# How a two-helix face meets a pentatricopeptide repeat protein

## The target and its site

The target is a pentatricopeptide repeat-containing protein from *Fagus sylvatica*, the European beech; the chain studied here may be one domain of it. Proteins of this family are built from repeated helical pairs, and many of them bind RNA.

Target sequence: MIDSGCYPDLFVCDVYVKTSLLCLYANCGYLGHAHKVFDEIPEKNVVSWTAIISGYIGVGQYREAIDMFRMLVEMGLRPDGFTIVRVLFACTQLGD

The site is mostly helical. Its middle is apolar, with Phe69, Val73, Ile84, Val87, Leu88, Cys91 and Leu94. Charged residues surround this patch: Arg63, Asp67 and Arg70 on one side, Arg78 and Asp80 in a loop, and Asp96 at the far end.

The binder is a minibinder of 81 residues that meets the target with its first two helices.

Starting design: SEEEEEEEEEEELIELAIEVIELAIDYLKKYGGEYSPELKKVIKKFYEAFESYSSSSRKEIRKKAKKGLKLLEELEEELEN

Here is the predicted structure of the unmutated complex.
Amino acid sequence: MIDSGCYPDLFVCDVYVKTSLLCLYANCGYLGHAHKVFDEIPEKNVVSWTAIISGYIGVGQYREAIDMFRMLVEMGLRPDGFTIVRVLFACTQLGD
Amino acid sequence: SEEEEEEEEEEELIELAIEVIELAIDYLKKYGGEYSPELKKVIKKFYEAFESYSSSSRKEIRKKAKKGLKLLEELEEELEN
Repeated sequence: MIDSGCYPDLFVCDVYVKTSLLCLYANCGYLGHAHKVFDEIPEKNVVSWTAIISGYIGVGQYREAIDMFRMLVEMGLRPDGFTIVRVLFACTQLGD
Repeated sequence: SEEEEEEEEEEELIELAIEVIELAIDYLKKYGGEYSPELKKVIKKFYEAFESYSSSSRKEIRKKAKKGLKLLEELEEELEN
């Protein structure tokens, strides 16, 4: 009866829903809520890291974005090119 | 002292920038990338910052600034190929 990508696995549905909510909050600039949702995602991926990093950059919280990027690298995850460019931008803003 | 704390923060920011540029170079070597207008502006800002730090009174900052400038040349070479 349920015909969505969420039904086959409750874990996958939870990750998908929380990642979507994270993106919504981050795009709207509600970084406190975005970060709380991010912390609740049980298996973070490039999409979730990109969303929270971009969210912090979007509101001018460059130190926080770089801190999140540092954690991403420490976890052994591979940032994509878009994330790298955005973090480079954040570094230039802190230097100013 | 407070002076030493401020200088350590400056060194940490330069080191962080170097680390991110090194990651960018490694990415471009593996996957290639576009030399977008946004990236050109960022690279120009890095050149300005590292050139400014090359004149710092502190030897460690000058050394890191020179490393940063060399890395930026390498980054641009990867983007032009």

Every structure and every outcome below is computed, not measured, so statements about binding are predictions rather than laboratory results. Each trial is compared with the running best, which at first is the starting design.

## The charged edge: Arg63, Asp67 and Arg70

Trial 1 makes L16K + E19S + V42I. In helix 1, the binder's Leu16 packs against target Ile66 and Arg70, while Glu19 has no steady partner. In helix 2, Val42 packs against Leu88 and Phe89. The variant is a poorer predicted binder, and the running best stays as it was. The model does not settle on a binding pose, so there are no new contacts to read and the three mutations cannot be separated.

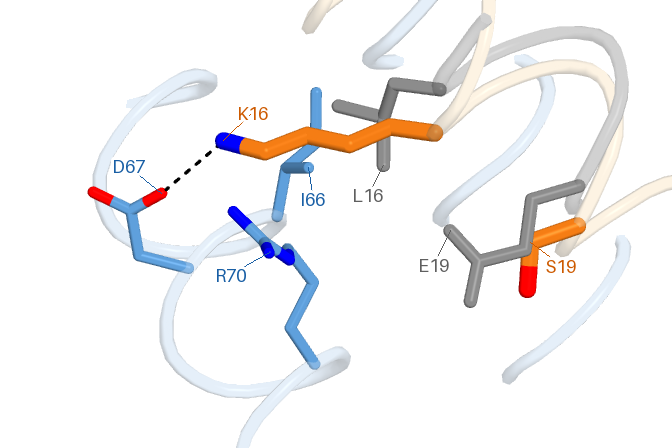
Binder mutations L16K and E19S near target Ile66, Asp67 and Arg70, with the old side chains in gray, the new ones in orange and the target's residues in blue. In every panel, a dashed line is a polar contact in that particular model; the text goes by what most predictions agree on, which may be fewer bonds.

Trial 2 makes L16K + Y27F + F46L. Leu16 is as before. Tyr27 packs on target Asp80, Gly81 and Ile84 and hydrogen-bonds to the backbone of Gly81; Phe46, in helix 2, lies against Leu88, Cys91 and Thr92. Together the mutations are expected to hurt, and they are not kept. Again no reliable pose emerges. Losing the tyrosine's hydrogen bond may contribute, but the trial does not isolate it.

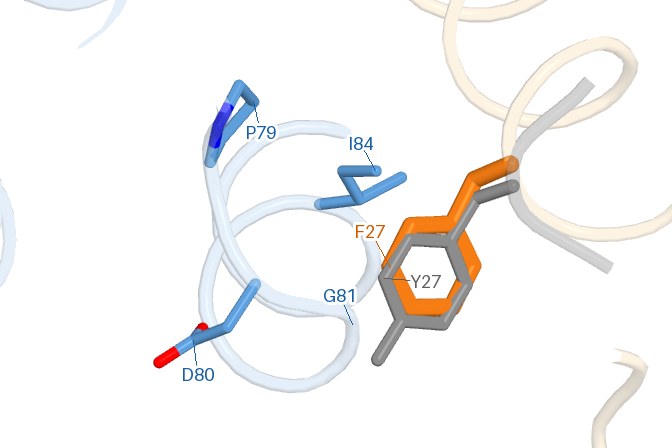
Binder mutation Y27F near target Pro79, Asp80, Gly81 and Ile84.

Trial 3 makes L16K + A17I. Leu16 covers Ile66 and Arg70, and its neighbor Ala17 only grazes Cys91. Predicted affinity is essentially unchanged, and the running best remains the starting design. Lys16 now forms a salt bridge with Asp67 and still packs on Ile66, though it sits close to the like charges of Arg63 and Arg70. Ile17 packs on Cys91, and the binder's Tyr53 gains a hydrogen bond to the backbone of Gly95. The attraction to Asp67 may roughly balance the crowding of positive charge.

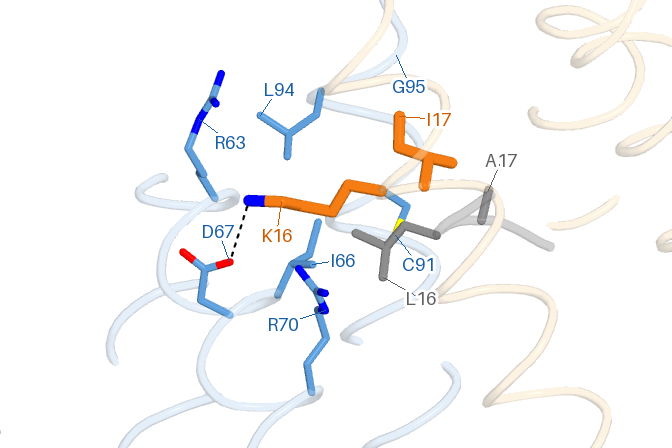
Binder mutations L16K and A17I near target Arg63, Ile66, Asp67, Arg70, Cys91, Leu94 and Gly95.

Trial 4 makes L16K + A17I + A49I. The first two positions start as in trial 3; Ala49, in helix 2, has no steady contact. This variant is a better predicted binder and becomes the running best. Lys16 keeps its salt bridge with Asp67, Ile17 packs on Cys91, and Ile49 reaches Thr92 and Gly95. Lys45 also comes to pack on Asp96. A49I is the only difference from trial 3, which suggests that the added apolar contact matters, although the two variants are not compared directly.

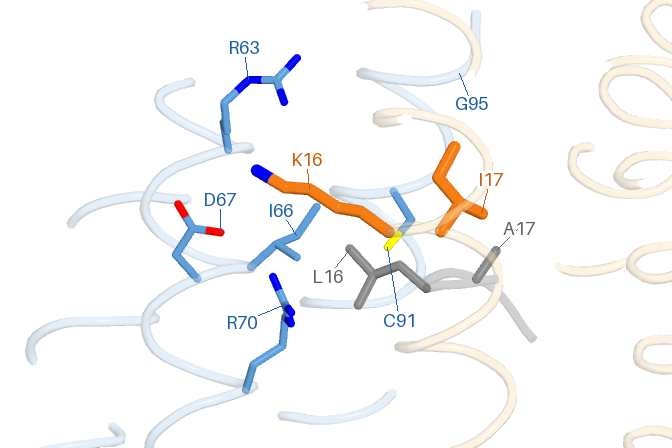
Binder mutations L16K and A17I near target Arg63, Ile66, Asp67, Arg70, Cys91 and Gly95.

## The apolar middle and the Arg78 corner

Trial 5 makes Y31Q + V42M + F46Y. Tyr31, late in helix 1, packs on target Arg78; Val42 packs on Leu88 and Phe89; Phe46 covers Leu88, Cys91 and Thr92. Predicted affinity decreases sharply, and the mutations are dropped. The modelled complex is too uncertain to show what replaces these contacts. One possible cost is the polar hydroxyl that tyrosine brings to the largely apolar surroundings of position 46.

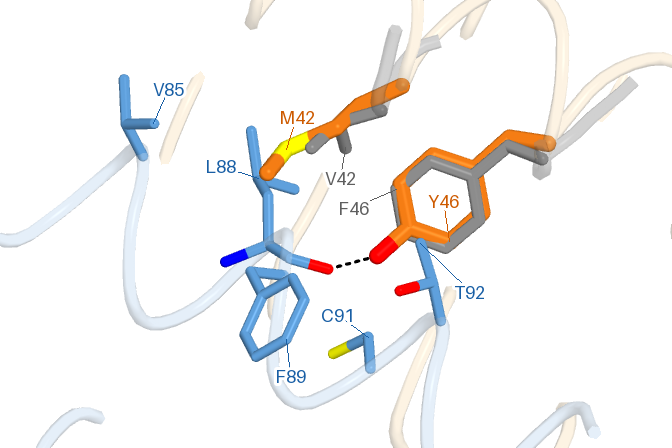
Binder mutations F46Y and V42M near target Val85, Leu88, Phe89, Cys91 and Thr92.

Trial 6 makes V20M + Y31R + Y53T. Val20 sits centrally in helix 1 against Val87, Leu88 and Cys91. Tyr31 packs on Arg78, and Tyr53 lightly touches Gly95. The set is expected to hurt badly, so the running best stands. No dependable pose is found. Arg31 would bring a positive charge toward target Arg78, a plausible source of repulsion, but the other two mutations may share the blame.

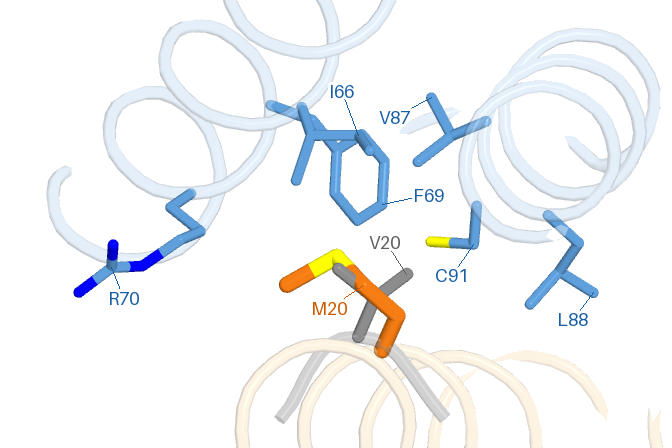
Binder mutation V20M near target Ile66, Phe69, Arg70, Val87, Leu88 and Cys91.

Trial 7 makes L13G + I17F + L39F. Leu13 packs on Leu94, Ile17 on Cys91, and Leu39, at the start of helix 2, on Val85. The variant is a much poorer predicted binder and is set aside. Its pose is unresolved. Glycine removes the side chain at position 13 and loosens a helix, which is a likely handicap, while the effect of the two phenylalanines remains unknown.

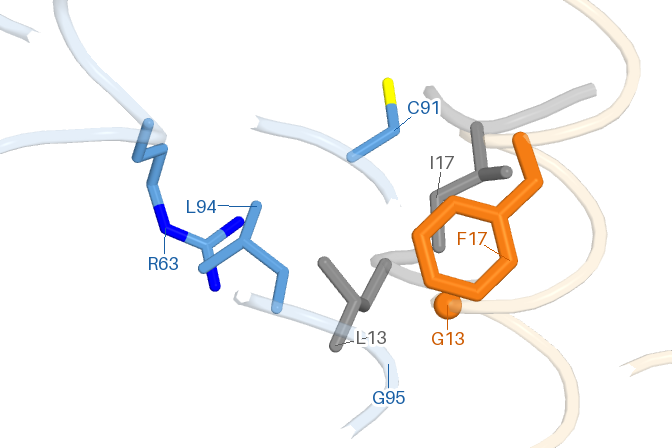
Binder mutations I17F and L13G near target Arg63, Cys91, Leu94 and Gly95.

Trial 8 makes A24I + F46A. Ala24 lies in helix 1 with only slight contact to Ile84 and Leu88, whereas Phe46 packs on Leu88, Cys91 and Thr92. Predicted affinity falls by a large margin, and neither mutation is kept. Here the pose is readable: Ile24 packs on Phe69, Ile84 and Leu88, but Ala46 has only a light touch on Thr92. Val20 gains Ile66, and Leu23 exchanges Val73 for Arg70. Alanine is probably too small to fill the space at position 46, though the shifts around Ile24 may also count.

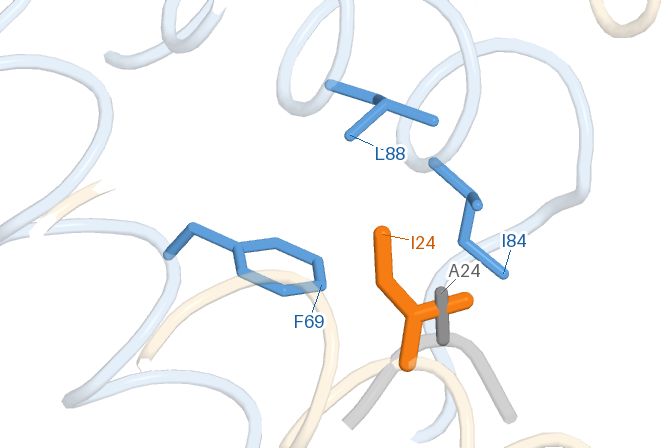
Binder mutation A24I near target Phe69, Ile84 and Leu88.

Trial 9 makes Y31P + E38D + V42M. Tyr31 packs on Arg78, Glu38 has no steady contact, and Val42 packs on Leu88 and Phe89. The combination is expected to hurt severely, leaving the running best in place. The model offers no trustworthy pose. Proline commonly disrupts helices, so Y31P is a reasonable suspect, but it is not tested alone.

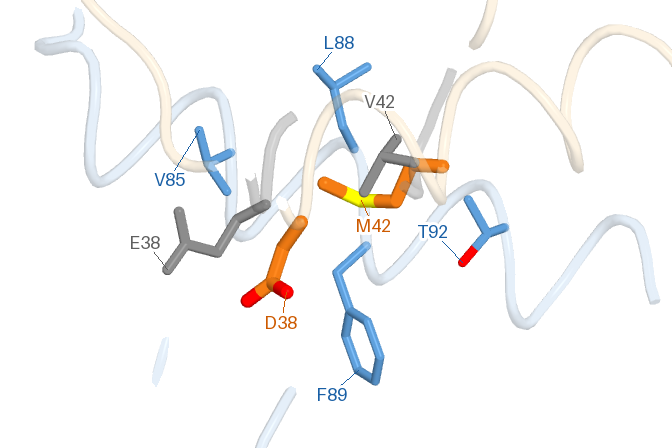
Binder mutations V42M and E38D near target Val85, Leu88, Phe89 and Thr92.

## From Phe69 and Val73 across to Cys91 and Thr92

Trial 10 makes L23W + Y27I. Leu23 packs on Phe69 and Val73, and Tyr27, one turn later in helix 1, packs on Ile84. The variant is a far poorer predicted binder, and the running best does not change. Its binding mode stays undefined. Isoleucine at position 27 is apolar but lacks an aromatic ring, and tryptophan at 23 may be too bulky; the trial cannot tell these apart.

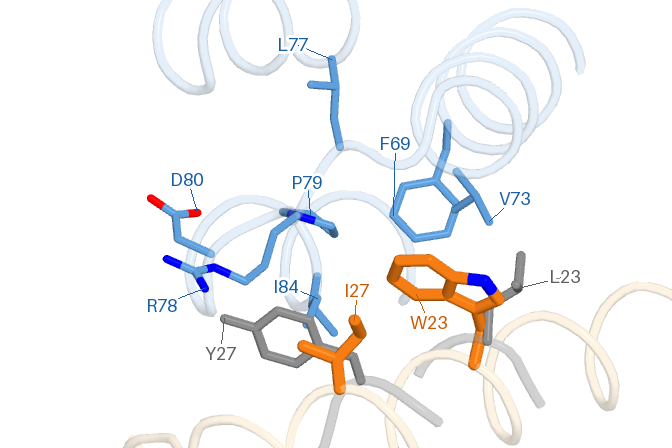
Binder mutations Y27I and L23W near target Phe69, Val73, Leu77, Arg78, Pro79, Asp80 and Ile84.

Trial 11 makes L13W + F46W. Leu13 packs on Leu94, and Phe46 on Leu88, Cys91 and Thr92. Predicted affinity drops steeply, so both mutations are discarded. No clear pose results. Excess size is the simplest explanation, at one position or both.

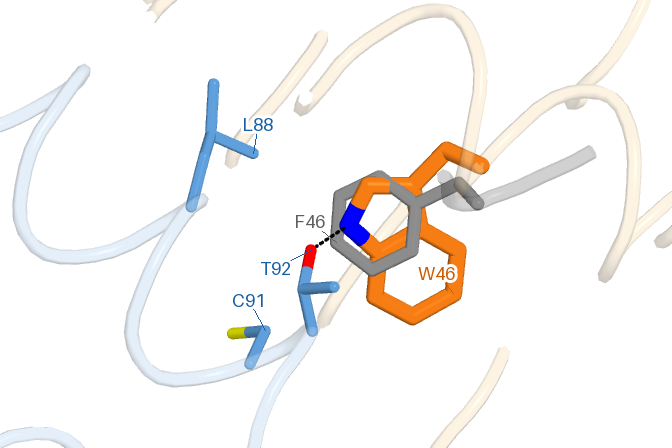
Binder mutation F46W near target Leu88, Cys91 and Thr92.

Trial 12 makes E6V + F46L. Glu6, near the start of the binder, has no steady contact; Phe46 packs on Leu88, Cys91 and Thr92. The pair is expected to help, and it is carried forward in the new running best. Val6 still touches nothing steadily. Leu46 keeps Cys91 and Thr92 but gives up Leu88, and Lys45 no longer packs on Asp96. These contacts do not explain the gain.

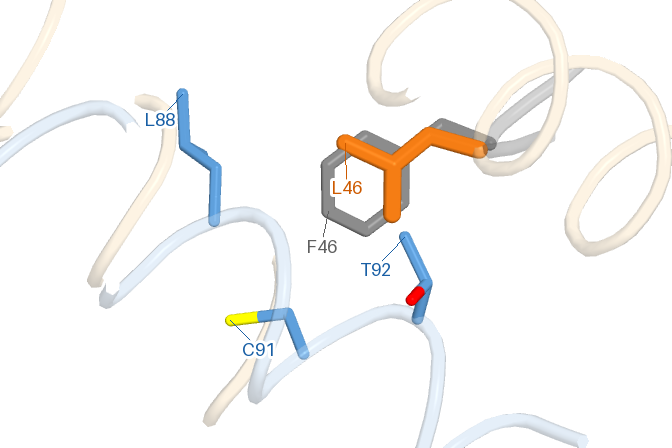
Binder mutation F46L near target Leu88, Cys91 and Thr92.

Trial 13 makes E19S + L23Y + S55K. Glu19 now forms a salt bridge with target Arg70, Leu23 packs on Phe69 and Val73, and Ser55 has no steady contact. The result is a better predicted binder and the next running best. Ser19 replaces the salt bridge with a hydrogen bond to Arg70. Tyr23 keeps both old contacts and adds Pro79 and Ile84. Lys16 packs on Arg70, Tyr31 hydrogen-bonds to Arg78, and Lys55 stays clear of the target. The wider reach of Tyr23 is a likely contributor, though it is not isolated.

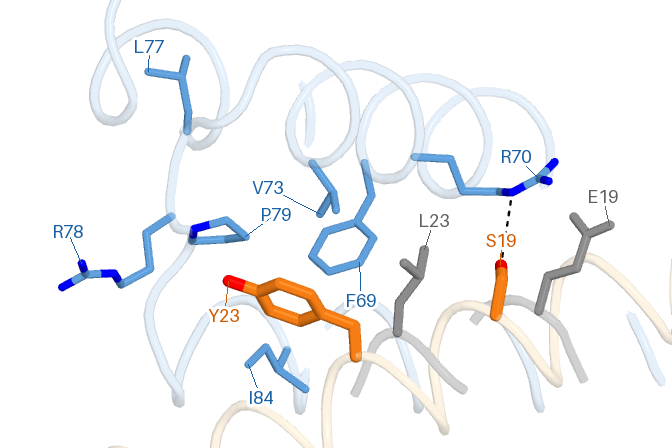
Binder mutations L23Y and E19S near target Phe69, Arg70, Val73, Leu77, Arg78, Pro79 and Ile84.

Trial 14 makes L13S + Y27F + V42I. Leu13 packs on Leu94. Tyr27 packs on Asp80, Gly81 and Ile84 and hydrogen-bonds to the backbone of Gly81. Val42 packs on Leu88, Phe89 and Thr92. Predicted affinity increases, and all three mutations enter the running best. Ser13 hydrogen-bonds to Arg63 while still packing on Leu94. Phe27 loses the hydrogen bond but packs on Arg78, Gly81 and Ile84, and Ile42 keeps its predecessor's contacts. The new polar partner for Arg63 may help, but credit belongs to the set.

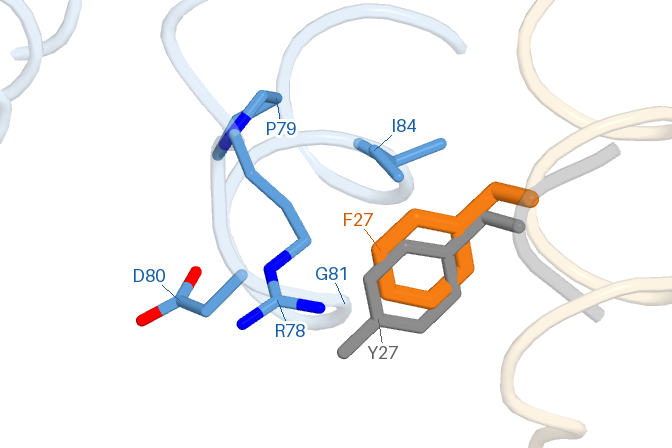
Binder mutation Y27F near target Arg78, Pro79, Asp80, Gly81 and Ile84.

## The two aspartates and the ground between them

Trial 15 makes K16Q + K45S. Lys16 forms a salt bridge with Asp67 and packs on Arg70, near Arg63; Lys45, in helix 2, packs on Thr92 and Asp96 and forms a salt bridge with Asp96. The variant is a poorer predicted binder, so the running best is retained. Gln16 hydrogen-bonds to Arg63 and Asp67 and packs on Ile66 and Arg70, while Ser45 keeps only Thr92. Losing positive charge opposite the two aspartates is a plausible cost.

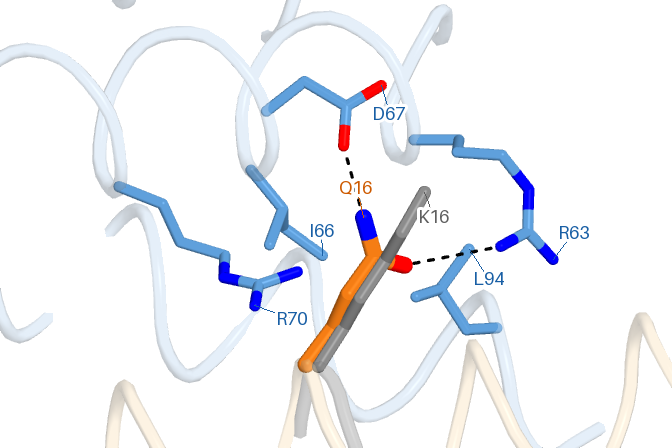
Binder mutation K16Q near target Arg63, Ile66, Asp67, Arg70 and Leu94.

Trial 16 makes A24R + F27S + K45I. Ala24 grazes Ile84 and Leu88, Phe27 packs on Arg78, Gly81 and Ile84, and Lys45 pairs with Asp96 beside Thr92. The mutations are expected to hurt greatly and go no further. The pose is not reliable enough to interpret. Serine is a poor substitute for a large apolar ring, which may be part of the reason.

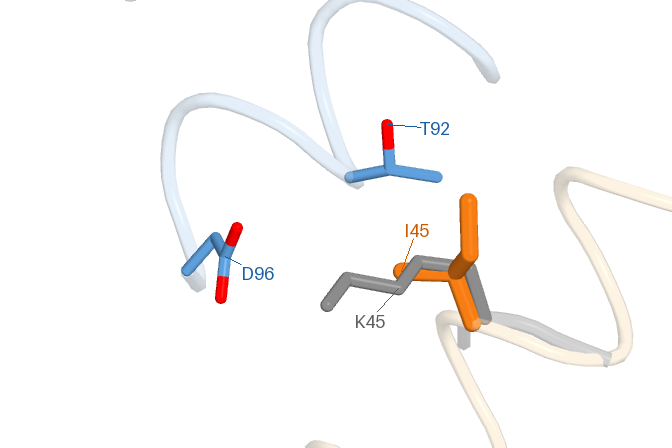
Binder mutation K45I near target Thr92 and Asp96, with the variant laid onto the earlier design's pose.

Trial 17 makes Y23H + Y31N + K45R. Tyr23 packs on Phe69, Val73, Pro79 and Ile84; Tyr31 packs on and hydrogen-bonds to Arg78; Lys45 holds Thr92 and Asp96. Predicted affinity decreases heavily, and the running best survives. His23 keeps only Phe69 and Val73, Asn31 has no steady contact, and Arg45 retains Thr92 and the salt bridge with Asp96. Lys16 gains Ile66, Phe27 exchanges Arg78 for Asp80, and Ser19 loses its hydrogen bond to Arg70. The weakened hold on Arg78 is a likely factor.

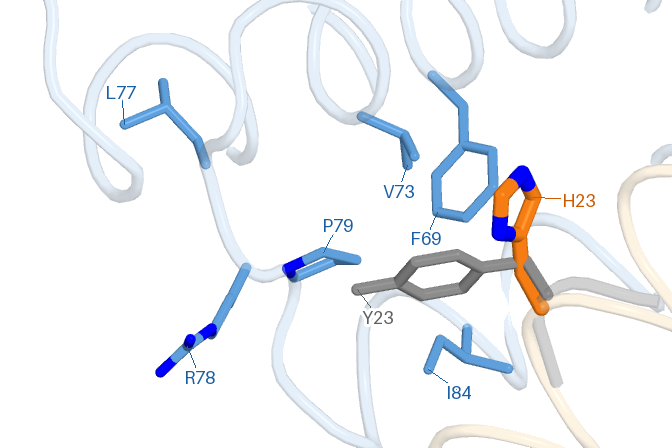
Binder mutation Y23H near target Phe69, Val73, Leu77, Arg78, Pro79 and Ile84.

Trial 18 makes I17A + A24E + I49V. Ile17 packs on Cys91, Ala24 lightly touches Ile84 and Leu88, and Ile49 packs on Thr92 and Gly95. This is a much poorer predicted binder, and it is not adopted. Ala17 still packs on Cys91, Glu24 packs on Ile84 and Leu88, and Val49 makes only slight contact with Thr92. Lys16 gains Ile66, but Lys45 loses Asp96 altogether. Placing a charged Glu24 against apolar residues is one probable penalty among several.

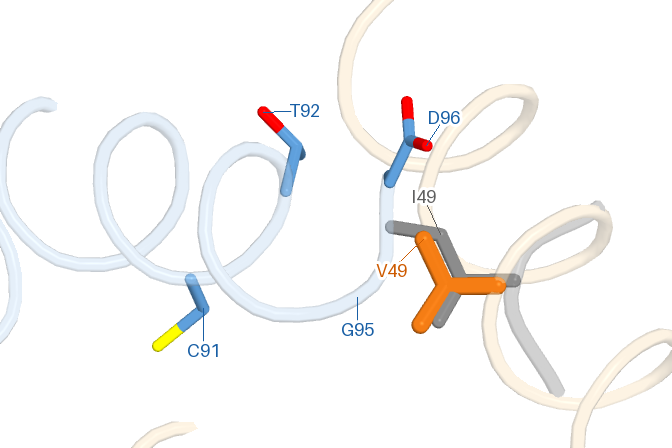
Binder mutation I49V near target Cys91, Thr92, Gly95 and Asp96.

Trial 19 makes S13D + K16R + Y23A. Ser13 hydrogen-bonds to Arg63 and packs on Leu94, Lys16 pairs with Asp67 and packs on Arg70, and Tyr23 covers Phe69, Val73, Pro79 and Ile84. Predicted affinity is about level, and the running best is left unchanged. Asp13 forms a salt bridge with Arg63 and keeps Leu94. Arg16 keeps the salt bridge with Asp67 and packs on Arg63, Ile66, Asp67, Arg70 and Leu94. Ala23 retains only Phe69, and Phe27 exchanges Arg78 for Asp80. Gains along the charged edge may offset the smaller side chain at 23.

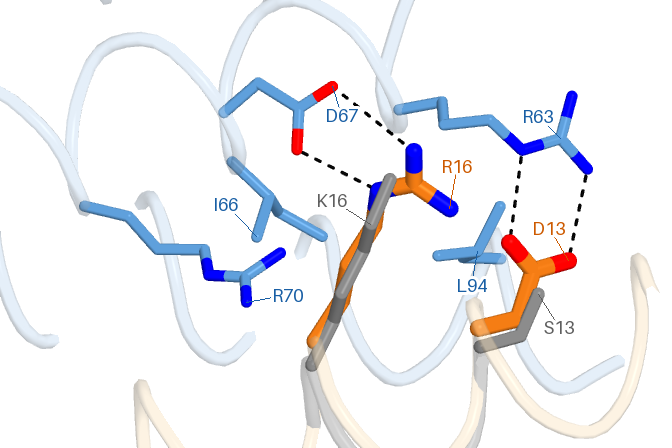
Binder mutations K16R and S13D near target Arg63, Ile66, Asp67, Arg70 and Leu94.

The overall best is therefore the design from trial 14. It is a far better predicted binder than the starting design, and its modelled interface is confident.

Final design: SEEEEVEEEEEESIEKIISVIEYAIDFLKKYGGEYSPELKKIIKKLYEIFESYSKSSRKEIRKKAKKGLKLLEELEEELEN

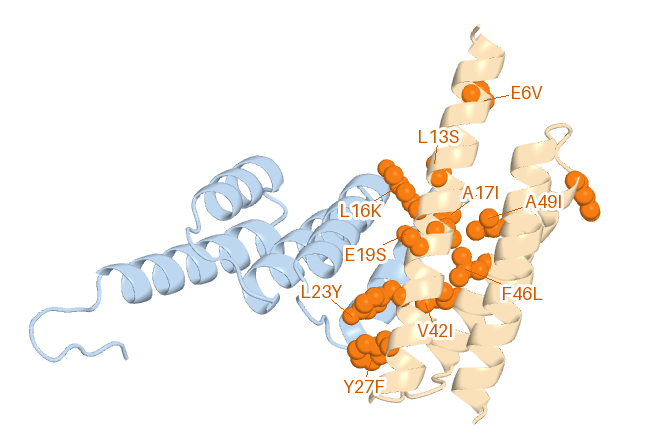
The whole final complex, with the target in pale blue, the binder in pale orange and the side chains that differ from the start as orange spheres.

## What this target wants from a binder

The predictions favor an apolar core with matched charges around it. In helix 1, Val20 and Ile17 meet the ground around Leu88 and Cys91, and Tyr23 and Phe27 cover the stretch from Phe69 to Ile84. Position 27 favors an aromatic side chain: isoleucine and serine both appear in variants that fare much worse. Position 23 is less clear, since tyrosine arrives with a gain, alanine appears in a tie, and tryptophan and histidine accompany large losses.

In helix 2, Ile42, Leu46 and Ile49 supply medium-sized apolar contacts from Leu88 to Gly95. At 42, valine and isoleucine both serve, while methionine appears only in failing sets. At 46, phenylalanine and leucine are both workable; alanine, tyrosine and tryptophan all come with large losses.

At the rim, the predictions favor a positive side chain at 16 facing Asp67 and lysine at 45 facing Asp96. Serine or aspartate at 13 can engage Arg63. Tyr31 is best kept against Arg78, since all four replacements tried there accompany large losses.

What to avoid is bulk or charge at position 24, where isoleucine, arginine and glutamate all coincide with steep declines, and glycine or tryptophan at 13. Nearly all of these mutations were tried in company, so each lesson is a lean in the predictions, not an isolated effect.